The starting design is an antibody Fv that sits across a strongly acidic face of its target, an Activator of Hsp90 ATPase homolog 1-like protein from Bacteroidota.

Target sequence: MERVKFTSEFICRASPNIVYQFLTDPACLTRWFCDEVDINDQTYTFVWEGSAEIAELIEDKEGVMVRFAWEDADDDDEYLEFSITKSPVTGETIVYVTDFADDDEVDDQRALWESQLQRMKAKMGG

Starting design: VH: QVQLVQSGAEVKKPGASVKVSCKAFGYTFTLYSTHWVRQAPGQGLEWVGWIRPNSGKTNYAQKFQGRVTMTRDTSISTAYMELSRLRSDDTAVYYCARVRLRPKQLDIWGQGTMVTVSS VL: DIQMTQSPSSVSASVGDRVTIACRASESISKKLNWYQQRPGKAPQLLIYAASRHRSGVPSRFSGSGSGTDFTLTINSLQPEDFATYYCQQYFTKSWTFGGGTKLEIK

Predicted structure:
């Protein structure tokens, strides 16, 4: 089993500050990412259909980048990262999602992120 | 409601095949793997394998290699498990279950399909 | 494949008792272990995930612990509805395996 790092690109019209809010604020996160979330200091407890996943927010650059480390990660070097930029050409916001998956699961995990980020885009108004 | 509904009980002769269906409701079928688990009468749970509905990739327990085929029809959100060259020790309840992505777990189970193999 | 060995295979206990069920993996599985409860005639239901975490709605009298190869499920103050068979299951590898089960009978 080989763990593979991958990045997916997603484009939306919301400003980087709004995207950042949707990645960190519990009232926003429950609109697209999870059913429930509790935040205690830097510890995020996300709940999907009655099952919890715990992550630490290990890097936090407001409006620019957030990085989560899953408590149950296979390797301490793995993370979930969202980075946010503006296109210099179109002015649209670009969100990069970096994640890790088994080599035979990358395509499925990428499809899940596409689905999740489309939900986020809809909730942010485009 | 997230739910899995399976086809009805089957009675088969040794040497025949059986195909069990599992219809998904309340979630995006193509984003989650479907697992199959069986249980012979009075026995424990035995993992049979999984299918990834989007790609169609499968992974089968070694015991079932060459006899099991898992397929799906994404247009009706339905997974299938076919077991061929049936023997009396294939008599079992066959469950389908959805995998919770994080952590991986069988979080939603179908009601089970009894398959009886007798001469 | 990773073998999962449960003990005991069955246990008889009274309401109010404390029961401990053990599950041992043939090699380290970190905390990638689930516990399922199966009541007679029903599909299994997830009880504990990631070795120690409760599925929503699971009573606090259930607790899971362990890491690596040795895991336990403990039921404090056993109730009549806890009469069931309990299975551990590893998801560390792509080829999942279940323990043999522990049947809990209430005297």
């Amino acid at each position: 089993m080989e763990r593979v790092k991958f990045t997916s690109e997603f484009i939306c019209r919301a400003s980087p500050n709004i995207v950042y809010q949707f990645l960190t604020d519990p009232a926003c996160l429950t609109r697209w990412f999870c059913d429930e979330v509790d935040i205690n200091d830097q510890t995020y407890t996300f709940v999907w259909e009655g099952s919890a996943e715990i992550a630490e927010l290990i890097e936090d650059k407001e409006g620019v980048m957030v990085r989560f480390a899953w408590e149950d990660a296979d390797d301490d070097d793995e993370y979930l990262e969202f980075s946010i930029t503006k296109s210099p050409v179109t002015g649209e916001t670009i969100v990069y999602v970096t994640d890790f998956a088994d080599d035979d699961e990358v395509d499925d995990q990428r499809a899940l992120w596409e689905s999740q980020l489309q939900r986020m885009k809809a909730k942010m108004g485009g | 409601q997230v739910q899995l509904v399976q086809s009805g009980a089957e009675v088969k002769k040794p040497g025949a095949s059986v195909k069990v269906s599992c219809k998904a409701f309340g979630y995006t079928f193509t984003l989650y793997s479907t697992h199959w688990v069986r249980q012979a009468p009075g026995q424990g749970l035995e993992w049979v394998g999984w299918i990834r509905p989007n790609s169609g990739k499968t992974n089968y327990a070694q015991k079932f290699q060459g006899r099991v085929t898992m397929t799906r029809d994404t247009s009706i959100s339905t997974a299938y498990m076919e077991l061929s060259r049936l023997r009396s020790d294939d008599t079992a309840v066959y469950y389908c279950a959805r995998v919770r992505l994080r952590p991986k777990q069988l979080d939603i189970w179908g009601q089970g399909t009894m398959v009886t193999v007798s001469s | 494949d990773i073998q999962m060995t449960q003990s005991p295979s069955s246990v008889s206990a009274s309401v109010g008792d404390r029961v401990t069920i053990a599950c041992r993996a043939s090699e380290s599985i970190s905390k990638k272990l689930n516990w399922y409860q199966q009541r007679p005639g029903k599909a299994p239901q997830l009880l504990i995930y990631a070795a120690s975490r409760h599925r929503s709605g699971v009573p606090s009298r259930f607790s899971g612990s362990g890491s690596g190869t040795d895991f336990t499920l403990t039921i404090n103050s056993l109730q009549p509805e806890d009469f069931a068979t309990y299975y551990c299951q590893q998801y560390f590898t792509k080829s999942w395996t279940f323990g043999g089960g522990t049947k809990l009978e209430i005297k």

Binder residues carry a VH or VL label, and unlabelled residues belong to the target. Numbering is sequential along each chain. Basic side chains form salt bridges across the site, including VH Arg98 with Glu49, VH Arg52 with Glu105 and Asp108, and VL Lys94 with the acidic loop around Asp104. VH Leu31 and VH Leu101 rest against Leu112 on a target helix. All structures and binding outcomes here are computed rather than measured. Each candidate is compared with the reference, the best design so far.

The first candidate carries VH Lys104Arg, and its predicted affinity matches the reference. Either side chain in this CDR-H3 position pairs with Glu105, though arginine also approaches the like charge of the target's Arg3. Elsewhere, Asp108 trades its salt bridge with VH Arg52 for hydrogen bonds with VH Asn54 and VH Ser55. These changes may cancel out, and the lysine stays.

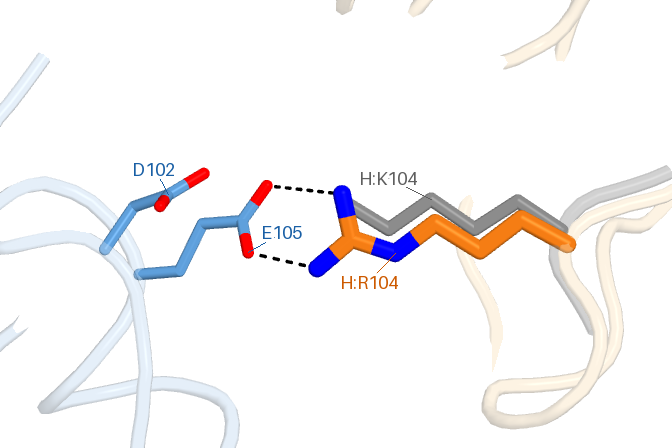
VH Lys104Arg beside Asp102 and Glu105, with the old side chain gray, the new one orange and target residues blue. Only one of the repeated predictions is pictured each time, with dashes for its possible hydrogen bonds; only those that persist from model to model count as bonds in the text.

For VH Leu31Trp, the predicted change in binding is an increase. The CDR-H1 leucine touches Ala111 and Leu112, whereas tryptophan keeps Leu112 and hydrogen-bonds to Ser115. A broad ring with a polar NH may suit this partly polar helix surface. CDR-H2 also gains contacts with Asp104 and Asp108, although salt bridges to Asp108 and Asp72 are lost. This candidate becomes the reference.

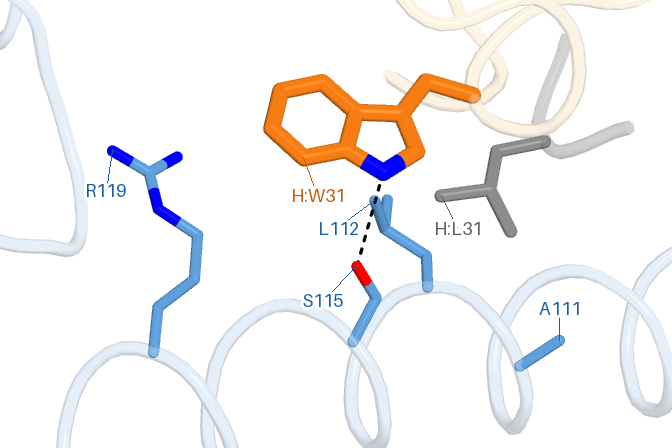
VH Leu31Trp with Ala111, Leu112, Ser115 and Arg119.

With VH Trp31Met and VH Asn54Gly in place, the binder is predicted to underperform the reference. Methionine lies against Leu112 and Ser115 without the hydrogen bond. In CDR-H2, glycine gives up the asparagine's hydrogen bonds to Asp108, and VH Ser55 lets go of that residue too. New salt bridges elsewhere apparently do not compensate, and either mutation could be responsible.

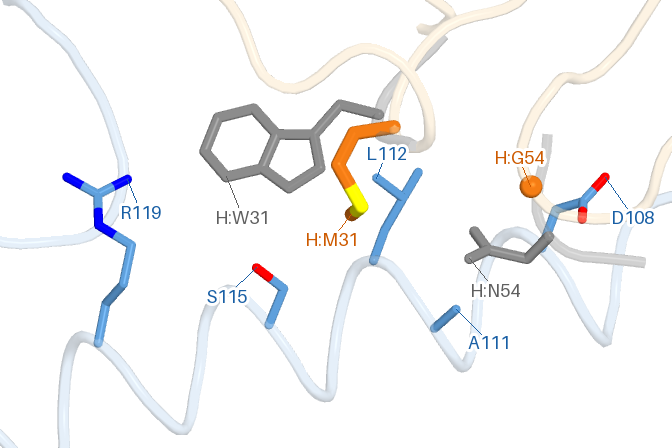
VH Trp31Met and VH Asn54Gly near Asp108, Leu112 and Ser115.

For predicted binding, VH Arg98Tyr is very harmful. The arginine in CDR-H3 forms a salt bridge with Glu49, which a neutral aromatic ring cannot reproduce. The mutant cannot be placed reliably on the target, so lost charge pairing is a plausible explanation with no dependable structure to confirm it.

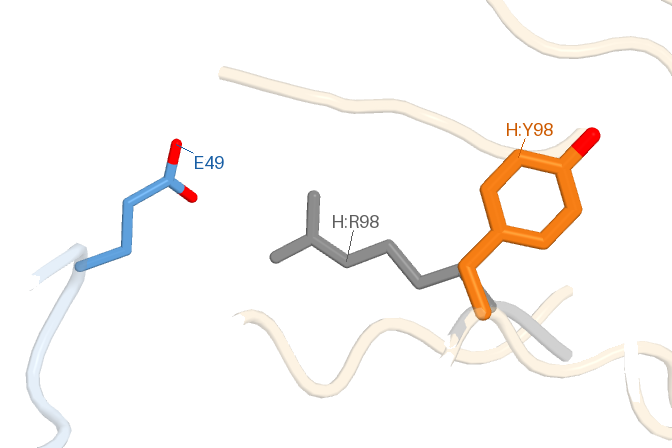
VH Arg98Tyr next to Glu49.

Together, VH Lys57Arg and VH Arg100Ala seem to diminish predicted affinity. In CDR-H2, the new arginine replaces packing against Asp104 with a hydrogen bond to its backbone. In CDR-H3, alanine loses both the contact with Trp48 and a salt bridge to Glu53. Removing that long, charged side chain looks the likelier cost, but neither mutation is tested alone.

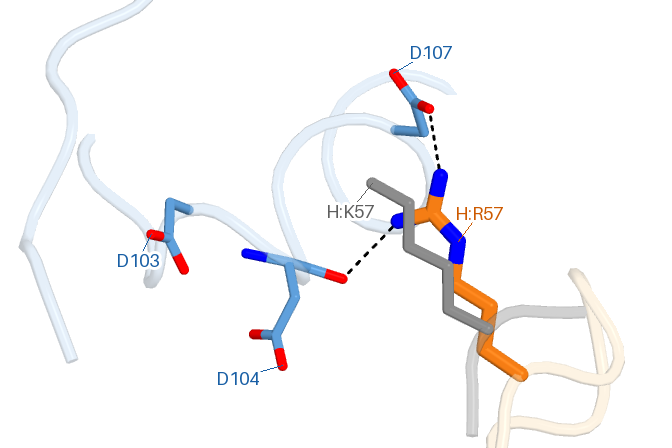
VH Lys57Arg alongside Asp103, Asp104 and Asp107.

The VH Trp31Tyr candidate has lower predicted affinity than the reference. Tyrosine still touches Leu112 and hydrogen-bonds to Ser115, and it packs against that serine as well. The contacts do not explain the decline, though they suggest that this hydrogen bond alone cannot account for tryptophan's advantage.

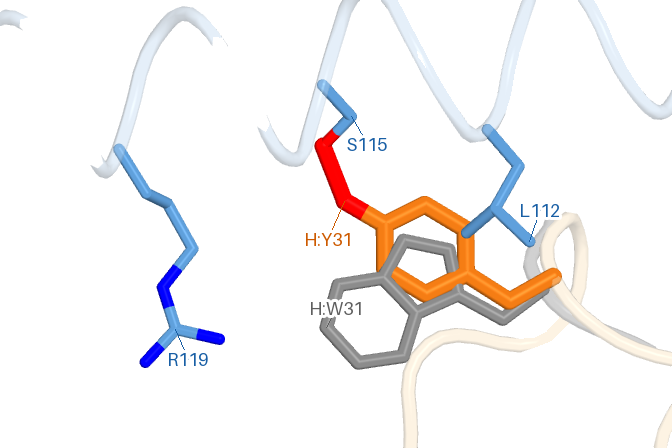
VH Trp31Tyr with Leu112, Ser115 and Arg119.

For VH Tyr32Asp with VH Arg98Asn, the computed change in binding is a decrease. Both original residues engage Glu49, the CDR-H1 tyrosine through a hydrogen bond and the arginine through a salt bridge. Neither replacement holds a steady contact, and hydrogen bonds to Ser115 and Asp108 are lost elsewhere. Removing a positive charge while adding a negative one probably suits this acidic surface poorly.

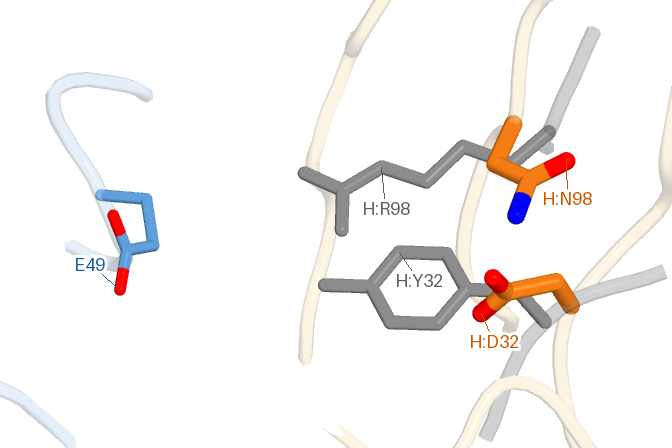
VH Tyr32Asp and VH Arg98Asn around Glu49.

With VH Arg52Ser and VL Thr93Ser in place, the binder is expected to outperform the reference. The CDR-H2 arginine, which in the reference forms salt bridges with Asp104 and Glu105, gives way to a serine that hydrogen-bonds to Asp108. In CDR-L3, threonine has no steady contact and serine only grazes Met1. A smaller residue at VH 52 may let the loops settle better, since VH Asp107 also moves away from the like charge of Glu49. The credit cannot be divided, and both mutations carry forward.

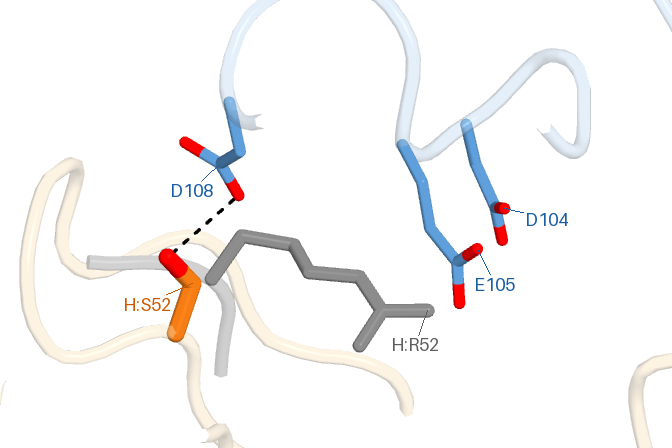
VH Arg52Ser with Asp104, Glu105 and Asp108.

For modelled binding, VL Lys94Gln is severely damaging. This CDR-L3 lysine lies against Met1 and Asp104 and forms a salt bridge with Asp103. Glutamine keeps Met1 and hydrogen-bonds to Asp104, but the salt bridge goes, and VL Arg53 also releases Asp72. A neutral hydrogen-bond donor appears to be a poor substitute for positive charge at this acidic loop.

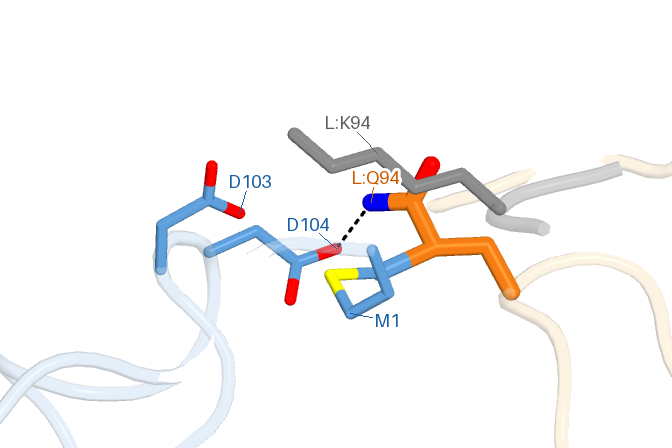
VL Lys94Gln beside Met1, Asp103 and Asp104.

VL Lys94Ile seems to diminish predicted affinity sharply. Isoleucine's branched, nonpolar side chain offers neither charge nor hydrogen bonds to Asp103 and Asp104. No trustworthy bound structure emerges, but the result agrees with glutamine's in suggesting that the lysine's charge matters.

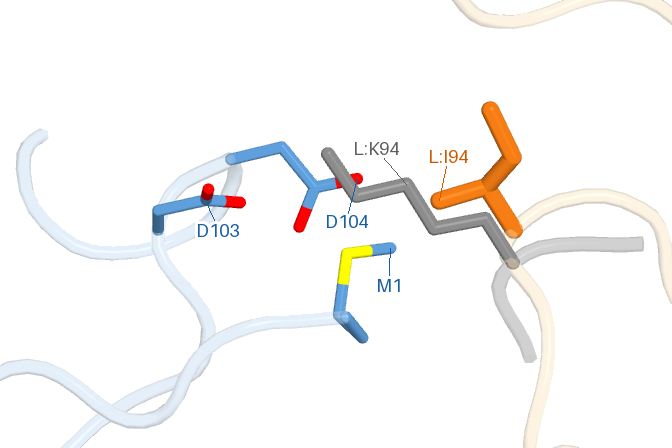
VL Lys94Ile beside Met1, Asp103 and Asp104.

The candidate combining VH Asp107Tyr and VL Phe92Trp has reduced predicted affinity relative to the reference. Before and after mutation, the CDR-H3 position only brushes Ser51 and the CDR-L3 position only brushes Met1, so direct contacts explain little. The larger rings may disturb their neighbours, as VH Arg100 loses contact with Ser51 and VL Arg53 stops packing against Asp72.

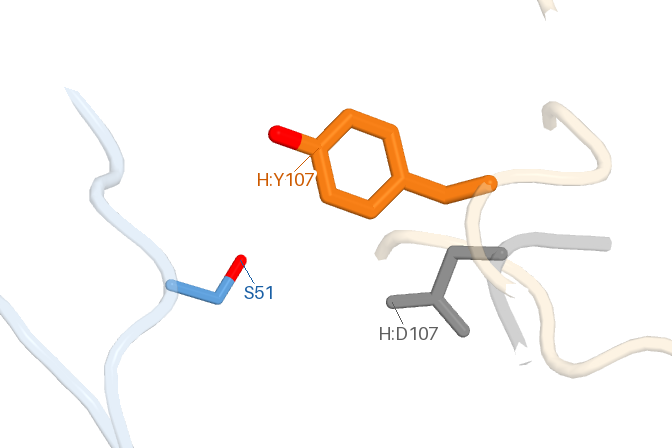
VH Asp107Tyr near Ser51.

For VH Ser52Asn, the predicted change in binding is a large decrease. Serine hydrogen-bonds to Asp108, and asparagine could in principle do the same, but its placement is too uncertain to read contacts from. The longer amide may have unsuitable reach or geometry for this spot.

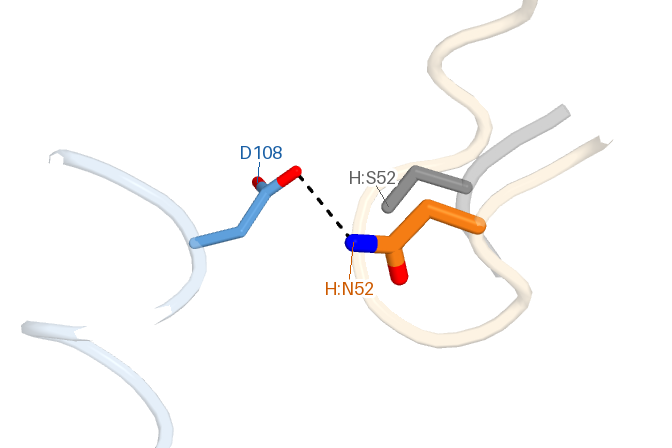
VH Ser52Asn next to Asp108.

With VH Ser55Gly in place, the binder is predicted to match the reference. Glycine removes this CDR-H2 serine's hydrogen bond to Asp108 and supplies no replacement. That bond seems dispensable, perhaps because VH Ser52 already engages the same aspartate. The reference keeps its serine.

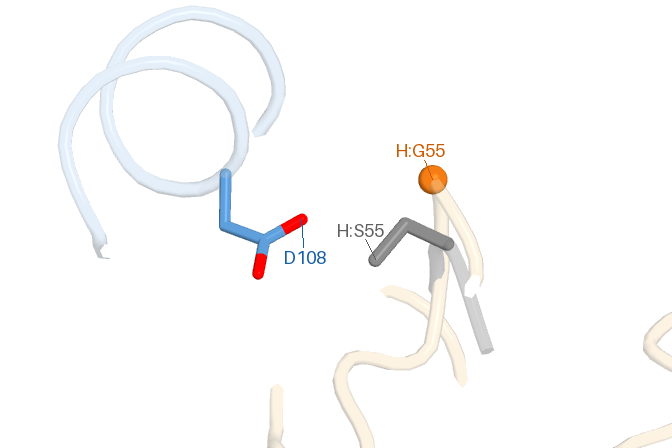
VH Ser55Gly next to Asp108.

For computed binding, VH Trp31Asp with VH Ser52Tyr is very harmful. Aspartate keeps the Leu112 contact and adds a hydrogen bond to Ser115 and a salt bridge to Arg119. Tyrosine leans on Asp108 and hydrogen-bonds to its backbone. These attractive-looking contacts do not explain the loss. Possible costs are a charge beside hydrophobic Leu112, crowding at VH 52, and the return of VH Asp107 to the vicinity of Glu49.

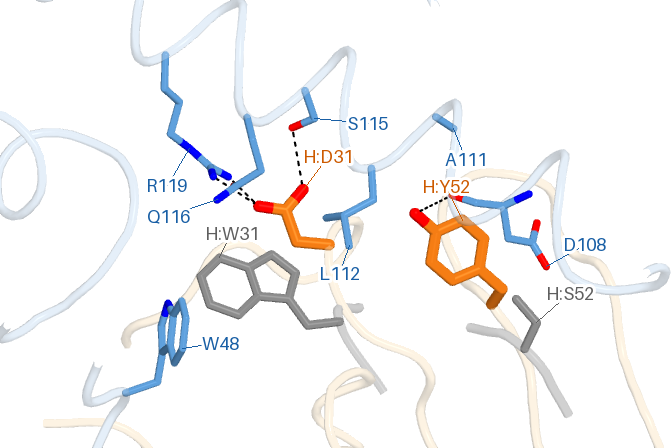
VH Trp31Asp and VH Ser52Tyr with target residues including Asp108, Leu112, Ser115 and Arg119.

Together, VH Trp31Leu and VH Thr34Ile seem to enhance predicted affinity. The reference's tryptophan touches only Leu112, whereas leucine fits against Ala111, Leu112 and Ser115. The binder shifts, bringing VH Asn54 into hydrogen bonds with the target's Asp107 backbone and Asp108, and VH Leu101 against Asp108. Some contacts go, including the salt bridge from VH Arg100 to Glu53. Neither residue at VH 34 holds a target contact, but since leucine ranks below tryptophan in the earlier setting, isoleucine may help indirectly by reshaping CDR-H1. The intervening serine mutations could also matter. Both new mutations are kept.

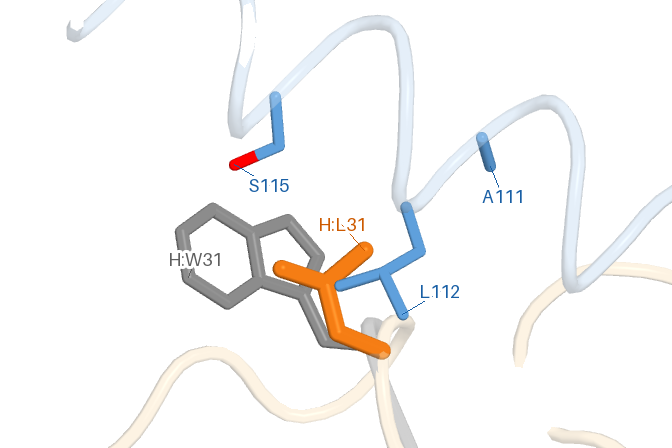
VH Trp31Leu with Ala111, Leu112 and Ser115, the old binder overlaid on the new pose.

This candidate is the best overall, with far better predicted binding than the start and a moderately confident interface. With leucine back at VH 31, its net mutations are VH Thr34Ile, VH Arg52Ser and VL Thr93Ser.

Final design: VH: QVQLVQSGAEVKKPGASVKVSCKAFGYTFTLYSIHWVRQAPGQGLEWVGWISPNSGKTNYAQKFQGRVTMTRDTSISTAYMELSRLRSDDTAVYYCARVRLRPKQLDIWGQGTMVTVSS VL: DIQMTQSPSSVSASVGDRVTIACRASESISKKLNWYQQRPGKAPQLLIYAASRHRSGVPSRFSGSGSGTDFTLTINSLQPEDFATYYCQQYFSKSWTFGGGTKLEIK

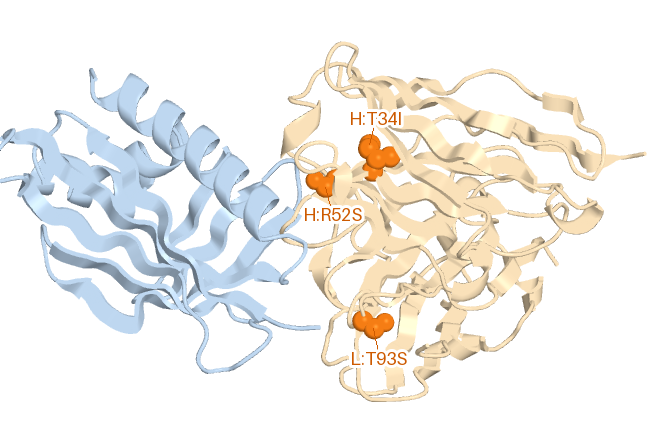
The whole final complex, with the target pale blue, the binder pale orange and side chains that differ from the start as orange spheres.

Against this target, the predictions favor well-placed positive charge: arginine at VH 98 facing Glu49, lysine at VL 94 facing Asp103 and Asp104, and probably arginine at VH 100 along Trp48. Either lysine or arginine serves at VH 104. Along the target helix, they favor a small serine at VH 52 beside Asp108, tested together with VL Ser93, and a hydrophobic residue at VH 31 against Leu112, best as leucine accompanied by VH Ile34. They argue against neutral replacements at VH 98 or VL 94 and larger side chains at VH 52. On the weaker evidence of paired mutations, they also discourage acidic residues in CDR-H1 and extra bulk at VH 107 and VL 92.